Designing a nanobody against a Pseudomonadota cupin

Target, a cupin from Pseudomonadota: MARKGKDKKPERKVKPTAAIRPAATVIWDEPPAHYGGAFSKLLVRPESCGSKSIDYRISVYQPRAYVAPHKHRIQEQVYHVLEGEGLMELEGKRTVVRKDDVIFIPPGTEHALYNTGMTDIKFVVVTSPADE

Starting nanobody, numbered sequentially along the chain: QVQLQESGGGLVQPGGSLRLSCAASGSISDMMSLGWYRQDPGKGRELVALIFGDLPGSYAGSVKGRFTISRDNAKNTVYLEMSSLKPEDTAVYYCNAMRRLRDGRSRDFWGQGTQVTVSS

Co-folded model of the target and the binder:
């Protein structure tokens, strides 16, 4: 079940604990500024495994879904496309991304991702620091 | 506030052709995407053809090579050319347009649907 992020209550951080997490047990969430069926499983975070610096999530965007243009003040991100294709926008420049493309997004870089294909795009998002 | 109205559906024999039209009450040139969906009774809507921005049309595997989506911005009309039609193409076909709002959210506009029936 997907949940929109605008009405979430703050979750408290937990003690860092080594864990093996089956992704199937984690619910789909719809983060802020994500539209059209752009969902994520929030797998490793300060609130789940007690990570200090890492947010690791799996994202799936349905056809036409997207994250709107935005940027992060101090966070860097890596996207790694696992399935499907989409249009990656970096500072306004658009490039098609496909399976096994890796995208590094430094702090302050405006970016967006659109699923312009007919099937889901699935990708990993790693973000550090975990909070901003 | 854009209204969409499909036309061009009907009864056709296997192997036949149809052209669906989707007339919009306003400009389609600024839409983030334009598409055609279809729906069998008791099932969800299936995306069959899509124009996203200025990109070439994209198609579901089941219709690739047989269907062509196009647009005429001057007439505010979206088309679906269907050829080599098969019984499994029988469905209600819906036109869709999606606009990105100023705040980044999207809004979908849907037509009422037009029936396509492929039967001998």
């Amino acid at each position: 079940m997907a949940r929109k992020g605008k009405d979430k209550k703050p979750e408290r951080k937990v003690k860092p604990t080594a864990a093996i997490r089956p992704a199937a047990t984690v619910i789909w969430d719809e983060p802020p500024a994500h539209y059209g069926g752009a969902f994520s499983k929030l797998l490793v975070r300060p609130e789940s495994c007690g990570s200090k610096s890492i947010d690791y999530r799996i994202s799936v965007y349905q056809p036409r879904a997207y994250v709107a243009p935005h940027k992060h003040r101090i966070q860097e991100q890596v996207y790694h496309v696992l399935e499907g294709e989409g249009l990656m926008e970096l500072e306004g420049k658009r490039t098609v991304v496909r399976k096994d493309d890796v995208i590094f997004i430094p702090p302050g870089t405006e970016h967006a991702l659109y699923n312009t294909g007919m099937t889901d795009i699935k990708f990993v998002v790693v973000t550090s620091p975990a909070d901003e | 506030q854009v209204q969409l109205q499909e036309s061009g559906g009907g009864l056709v024999q296997p192997g036949g052709s149809l052209r669906l039209s989707c007339a919009a009450s306003g400009s389609i040139s600024d839409m983030m995407s334009l598409g055609w969906y279809r729906q069998d009774p008791g099932k969800g809507r299936e995306l069959v053809a899509l124009i996203f921005g200025d990109l070439p049309g994209s198609y579901a595997g089941s219709v690739k090579g047989r269907f062509t989506i196009s647009r005429d911005n001057a007439k505010n009309t979206v088309y679906l050319e269907m050829s080599s039609l098969k019984p499994e193409d029988t469905a209600v076909y819906y036109c869709n347009a999606m606009r990105r709002l100023r705040d980044g959210r999207s809004r979908d506009f849907w037509g009422q649907g037009t029936q396509v029936t492929v039967s001998s």

All structures and binding effects described here are computed, and none has been measured.

1. What happens when the binder's CDR3 takes the edits asparagine 96 to lysine and serine 106 to aspartate? Predicted binding is far weaker, and the mutant has no reliable placement. In the parent sequence, Asn96 hydrogen-bonds to target Arg64, while Ser106 rests against target Tyr66 and bonds to it through the backbone. Lysine may repel the arginine, but either edit could be responsible. Neither is kept.

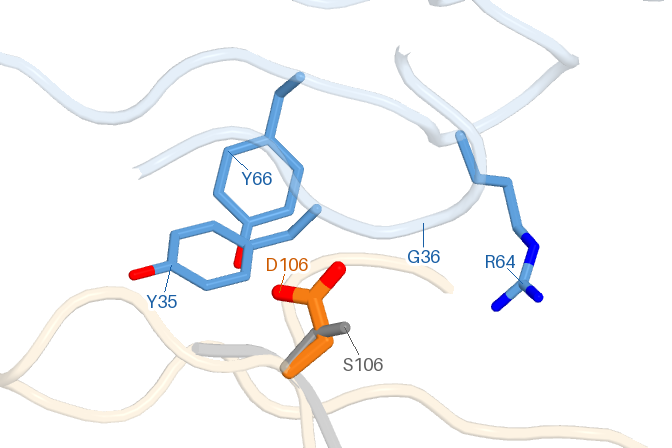
Serine 106 to aspartate, overlaid on the parent's pose near target Arg64 and Tyr66, with the old side chain gray, the new one orange and target residues blue. Dashes in these pictures mark polar contacts in a single prediction; only those that persist from model to model count as bonds in the text.

2. How does the binder fare with methionine 32 to histidine in CDR1 and phenylalanine 52 to asparagine in CDR2? Predicted binding becomes much weaker, with no dependable pose. Met32 normally lies against target Tyr66 and Tyr114, and Phe52 against Tyr114 and Thr116. More polar replacements probably cover this aromatic surface poorly, and both are discarded.

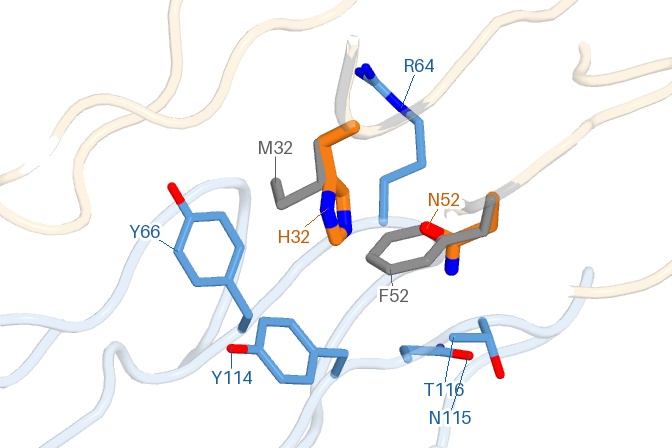
Methionine 32 to histidine and phenylalanine 52 to asparagine, overlaid on the parent's pose near target Tyr66, Tyr114 and Thr116.

3. What does asparagine 96 to tryptophan do alone? It makes predicted binding far weaker and leaves the pose uncertain. The small amide that bonds to target Arg64 gives way to a bulky ring system, suggesting that space here is limited. Asn96 stays.

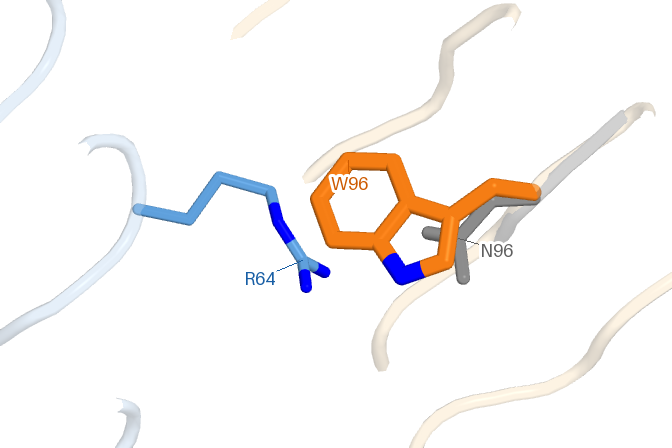
Asparagine 96 to tryptophan, overlaid on the parent's pose beside target Arg64.

4. What follows from glycine 104 to tyrosine in CDR3? Predicted binding is stronger. The backbone hydrogen bond to target Tyr66 survives, and the new ring settles against Ala68 and Pro69 in a target loop. Aromatic rings pair well with proline, which likely explains the gain. This mutant becomes the parent sequence.

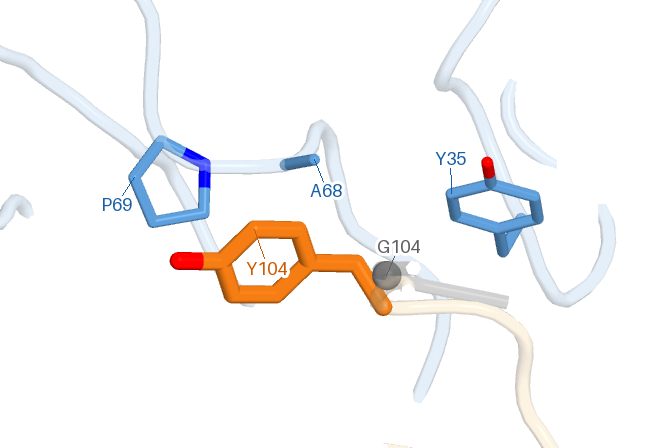
Glycine 104 to tyrosine, with target Tyr35, Ala68 and Pro69.

5. What is the effect of phenylalanine 52 to leucine with asparagine 96 to isoleucine? The mutant has much weaker predicted binding and no trustworthy pose. Leucine removes the ring beside target Tyr114 and Thr116, and isoleucine's side chain cannot hydrogen-bond to target Arg64. Their effects cannot be separated, although every replacement of Asn96 so far accompanies a large loss. Both are dropped.

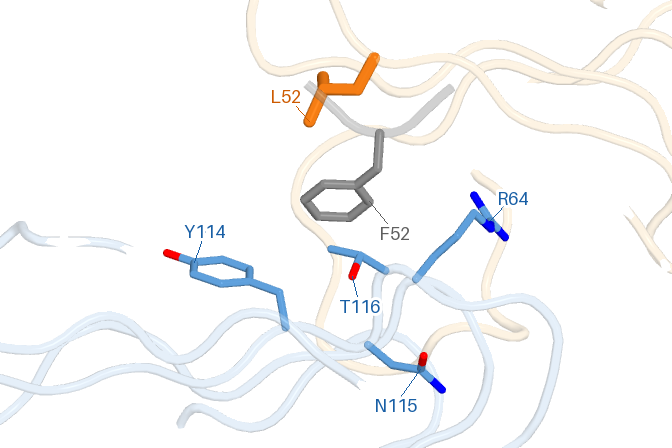
Phenylalanine 52 to leucine, overlaid on the parent's pose near target Arg64, Tyr114 and Thr116.

6. How do serine 58 to lysine and tyrosine 59 to serine, both in CDR2, affect the design? Together they give stronger predicted binding. Like the serine before it, Lys58 contacts target Met118, but it also forms a salt bridge with Glu85 and a hydrogen bond to the Thr116 backbone. Binder residue 59 only grazes Met118 in either form. The contacts point to lysine, though neither edit is tested alone. Both enter the parent sequence.

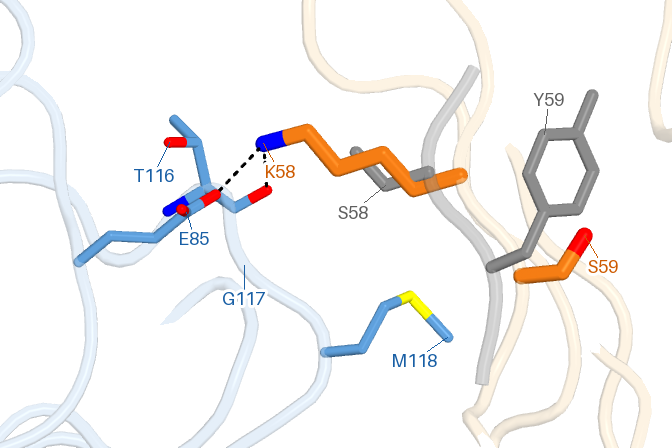
Serine 58 to lysine and tyrosine 59 to serine, with target Glu85, Thr116 and Met118.

7. What comes of glycine 53 to phenylalanine in CDR2 and arginine 100 to phenylalanine in CDR3? Predicted binding is stronger. Gly53 has no lasting contact, whereas Phe53 covers Leu87, Arg94 and Tyr114 on the target's strands. Phe100 retains contact with target Tyr66, trades a hydrogen bond to Tyr114 for packing, and removes a positive charge near Arg94. Binder Ser106 gains a further hydrogen bond to Tyr66, while binder Leu47 leaves target Pro63. Added coverage and reduced repulsion may both help, and the pair carries forward.

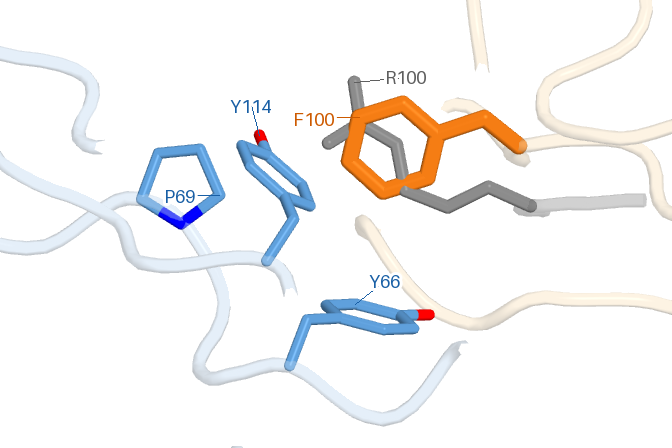
Arginine 100 to phenylalanine, with target Tyr66, Pro69 and Tyr114.

8. What does phenylalanine 52 to aspartate do? Predicted binding is weaker. Phe52 now touches target Arg64, Tyr114 and Thr116, but aspartate reaches only Thr116 and forms no salt bridge with the arginine. Binder Met32 also loses both target tyrosines, and Ser106 loses its added bond. New contacts from binder Leu47 to Pro63 and Phe53 to Thr116 apparently cannot compensate. Phe52 remains, its ring perhaps supporting neighboring contacts as well.

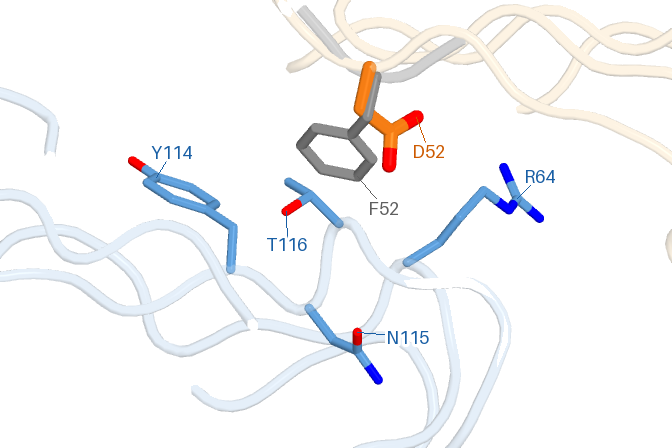
Phenylalanine 52 to aspartate, with target Arg64, Tyr114 and Thr116.

9. What changes with tyrosine 104 to phenylalanine? Predicted binding is about the same. Either ring lies against target Ala68 and Pro69 and preserves the backbone bond to Tyr66, so the hydroxyl seems dispensable. The parent sequence keeps tyrosine.

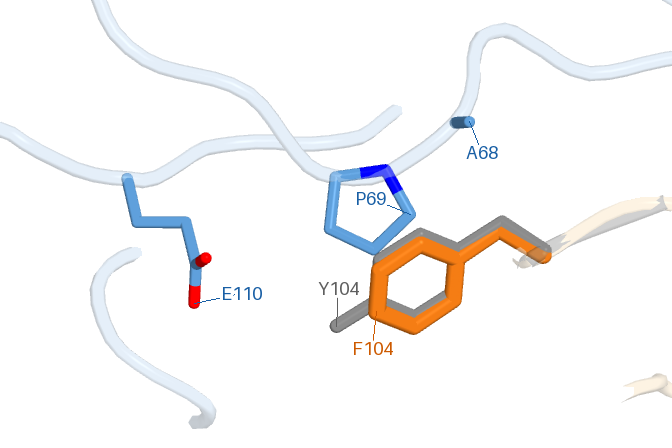
Tyrosine 104 to phenylalanine, with target Ala68 and Pro69.

10. How does phenylalanine 52 to tryptophan fare? It yields weaker predicted binding. Tryptophan keeps the contacts with target Arg64, Tyr114 and Thr116 and adds Asn115, but binder Asn96 loses its hydrogen bond to Arg64. The larger ring may disturb the fit around that arginine, so extra contact need not help. The edit is set aside.

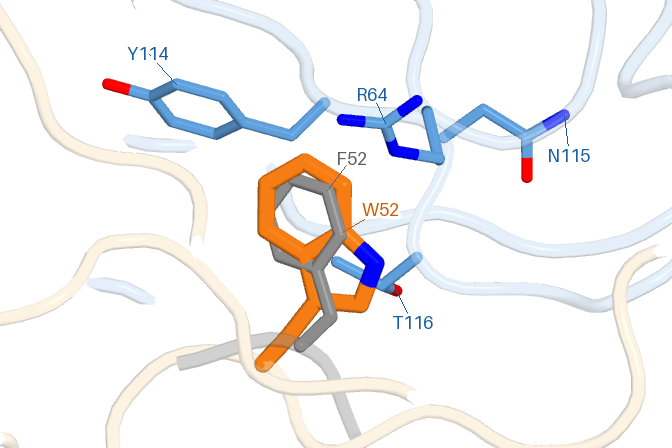
Phenylalanine 52 to tryptophan, with target Arg64, Tyr114, Asn115 and Thr116.

11. What results from tyrosine 104 to arginine with arginine 105 to valine? Predicted binding turns out weaker. Arg104 holds the backbone bond to target Tyr66 and touches Pro69, but misses Ala68. Val105 still meets target Tyr35, while binder Asn96 again loses its bond to Arg64. Poorer coverage of the loop is plausible, though valine could also contribute. Neither edit stays.

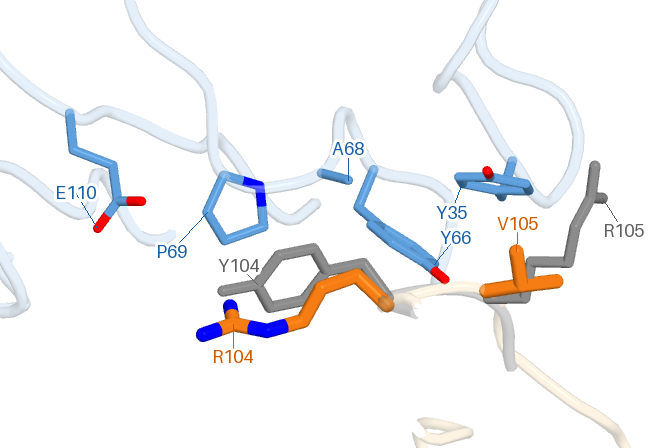
Tyrosine 104 to arginine and arginine 105 to valine, with target Tyr35, Tyr66, Ala68 and Pro69.

12. What about phenylalanine 53 to methionine with arginine 105 to isoleucine? The pair makes predicted binding weaker. Met53 reaches target Arg94 and Tyr114 but not Leu87, and binder Met32 slips off Tyr66. Ile105 maintains contact with target Tyr35. A flexible chain may cover the strands less well than a ring, but the edits are not separated. The parent sequence stands.

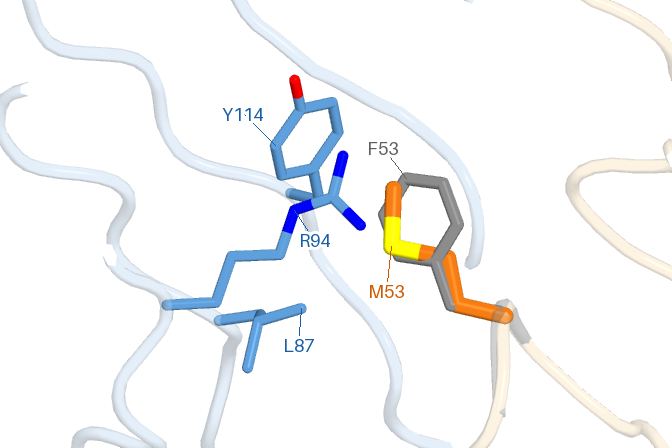
Phenylalanine 53 to methionine, with target Leu87, Arg94 and Tyr114.

13. What happens with phenylalanine 53 to asparagine and tyrosine 104 to serine? Weaker binding is predicted. Asn53 exchanges the ring's packing for a hydrogen bond to target Arg94. Ser104 keeps the backbone bond to Tyr66 but leaves Ala68 and Pro69, and binder Met32 loses Tyr66 and Tyr114. The new bond seemingly cannot replace so much nonpolar contact, and both rings are retained.

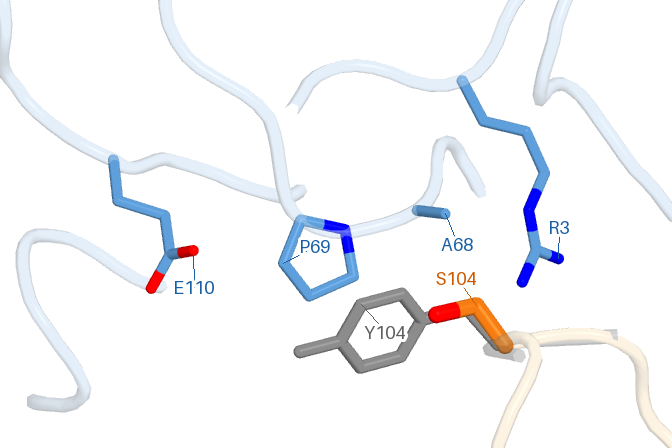
Tyrosine 104 to serine, with target Ala68 and Pro69.

14. How does the design respond to serine 33 to glutamate in CDR1 with arginine 105 to tryptophan? Predicted binding is far weaker, and no convincing pose emerges. In the parent sequence, Ser33 just brushes target Arg64 and Arg105 leans on target Tyr35. Those contacts do not explain the loss, although either larger side chain might cause crowding. Both edits are dropped.

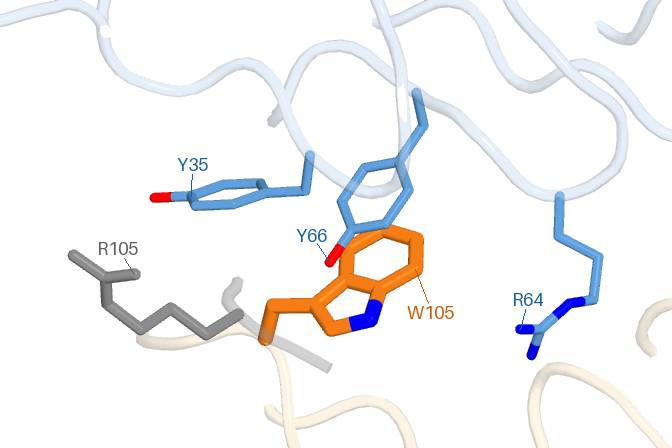
Arginine 105 to tryptophan, overlaid on the parent's pose near target Tyr35, Arg64 and Tyr66.

15. What follows from phenylalanine 53 to asparagine with leucine 55 to asparagine in CDR2? Predicted binding is much weaker. Asn53 again trades packing for a bond to target Arg94. Leu55 covers target Leu87 and Thr116, whereas Asn55 hardly reaches Thr116. Binder Met32 loses both tyrosines, and binder Met98 loses Arg64. The drop exceeds that of mutant 13, perhaps because neither position now covers Leu87. The parent sequence is unchanged.

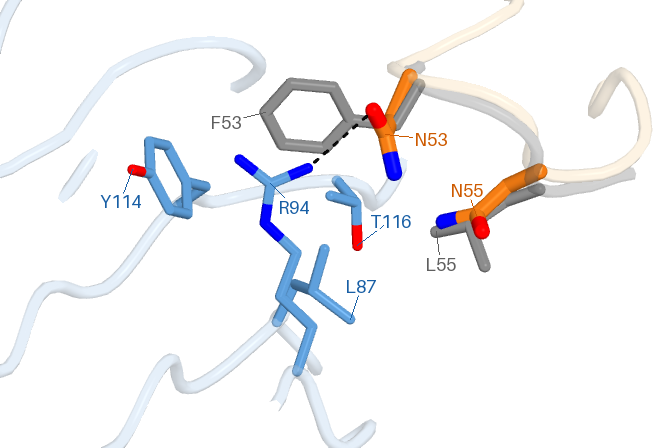
Phenylalanine 53 to asparagine and leucine 55 to asparagine, with target Leu87, Arg94, Tyr114 and Thr116.

The best design is mutant 7, with Phe53, Lys58, Ser59, Phe100 and Tyr104, a confidently modelled interface and far stronger predicted binding than the start: QVQLQESGGGLVQPGGSLRLSCAASGSISDMMSLGWYRQDPGKGRELVALIFFDLPGKSAGSVKGRFTISRDNAKNTVYLEMSSLKPEDTAVYYCNAMRFLRDYRSRDFWGQGTQVTVSS

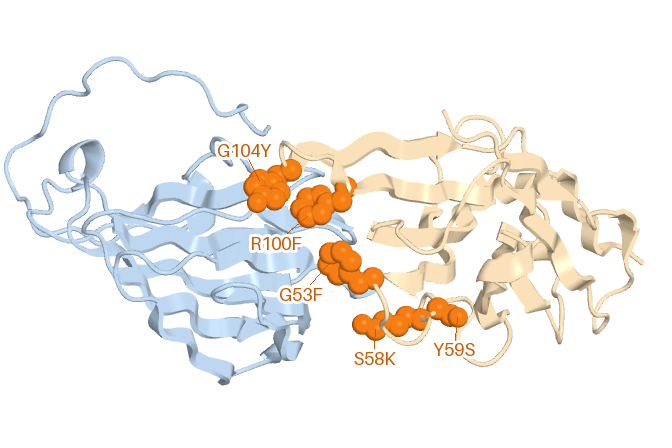
The final complex, with the target pale blue, the binder pale orange and side chains that differ from the start as orange spheres.

The predictions favor nonpolar coverage of the target's strands: binder Met32 and Phe100 on Tyr66 and Tyr114, Phe52 on Arg64, Tyr114 and neighboring Thr116, and Phe53 with Leu55 around Leu87. The target's Ala68 and Pro69 suit tyrosine or phenylalanine at binder position 104.

Polar partners complete the modelled interface. Target Arg64 hydrogen-bonds to binder Tyr37 and Asn96 and forms a salt bridge with Asp108, Glu85 pairs with Lys58, and Tyr66 bonds to the CDR3 backbone at 104 and 106.

The predictions argue against bulk at binder position 96 and against aspartate or tryptophan at 52. Less certainly, because these edits come in pairs, they disfavor polar residues at 32, 53 and 55, replacing Arg105, and a positive charge at 100 near target Arg94.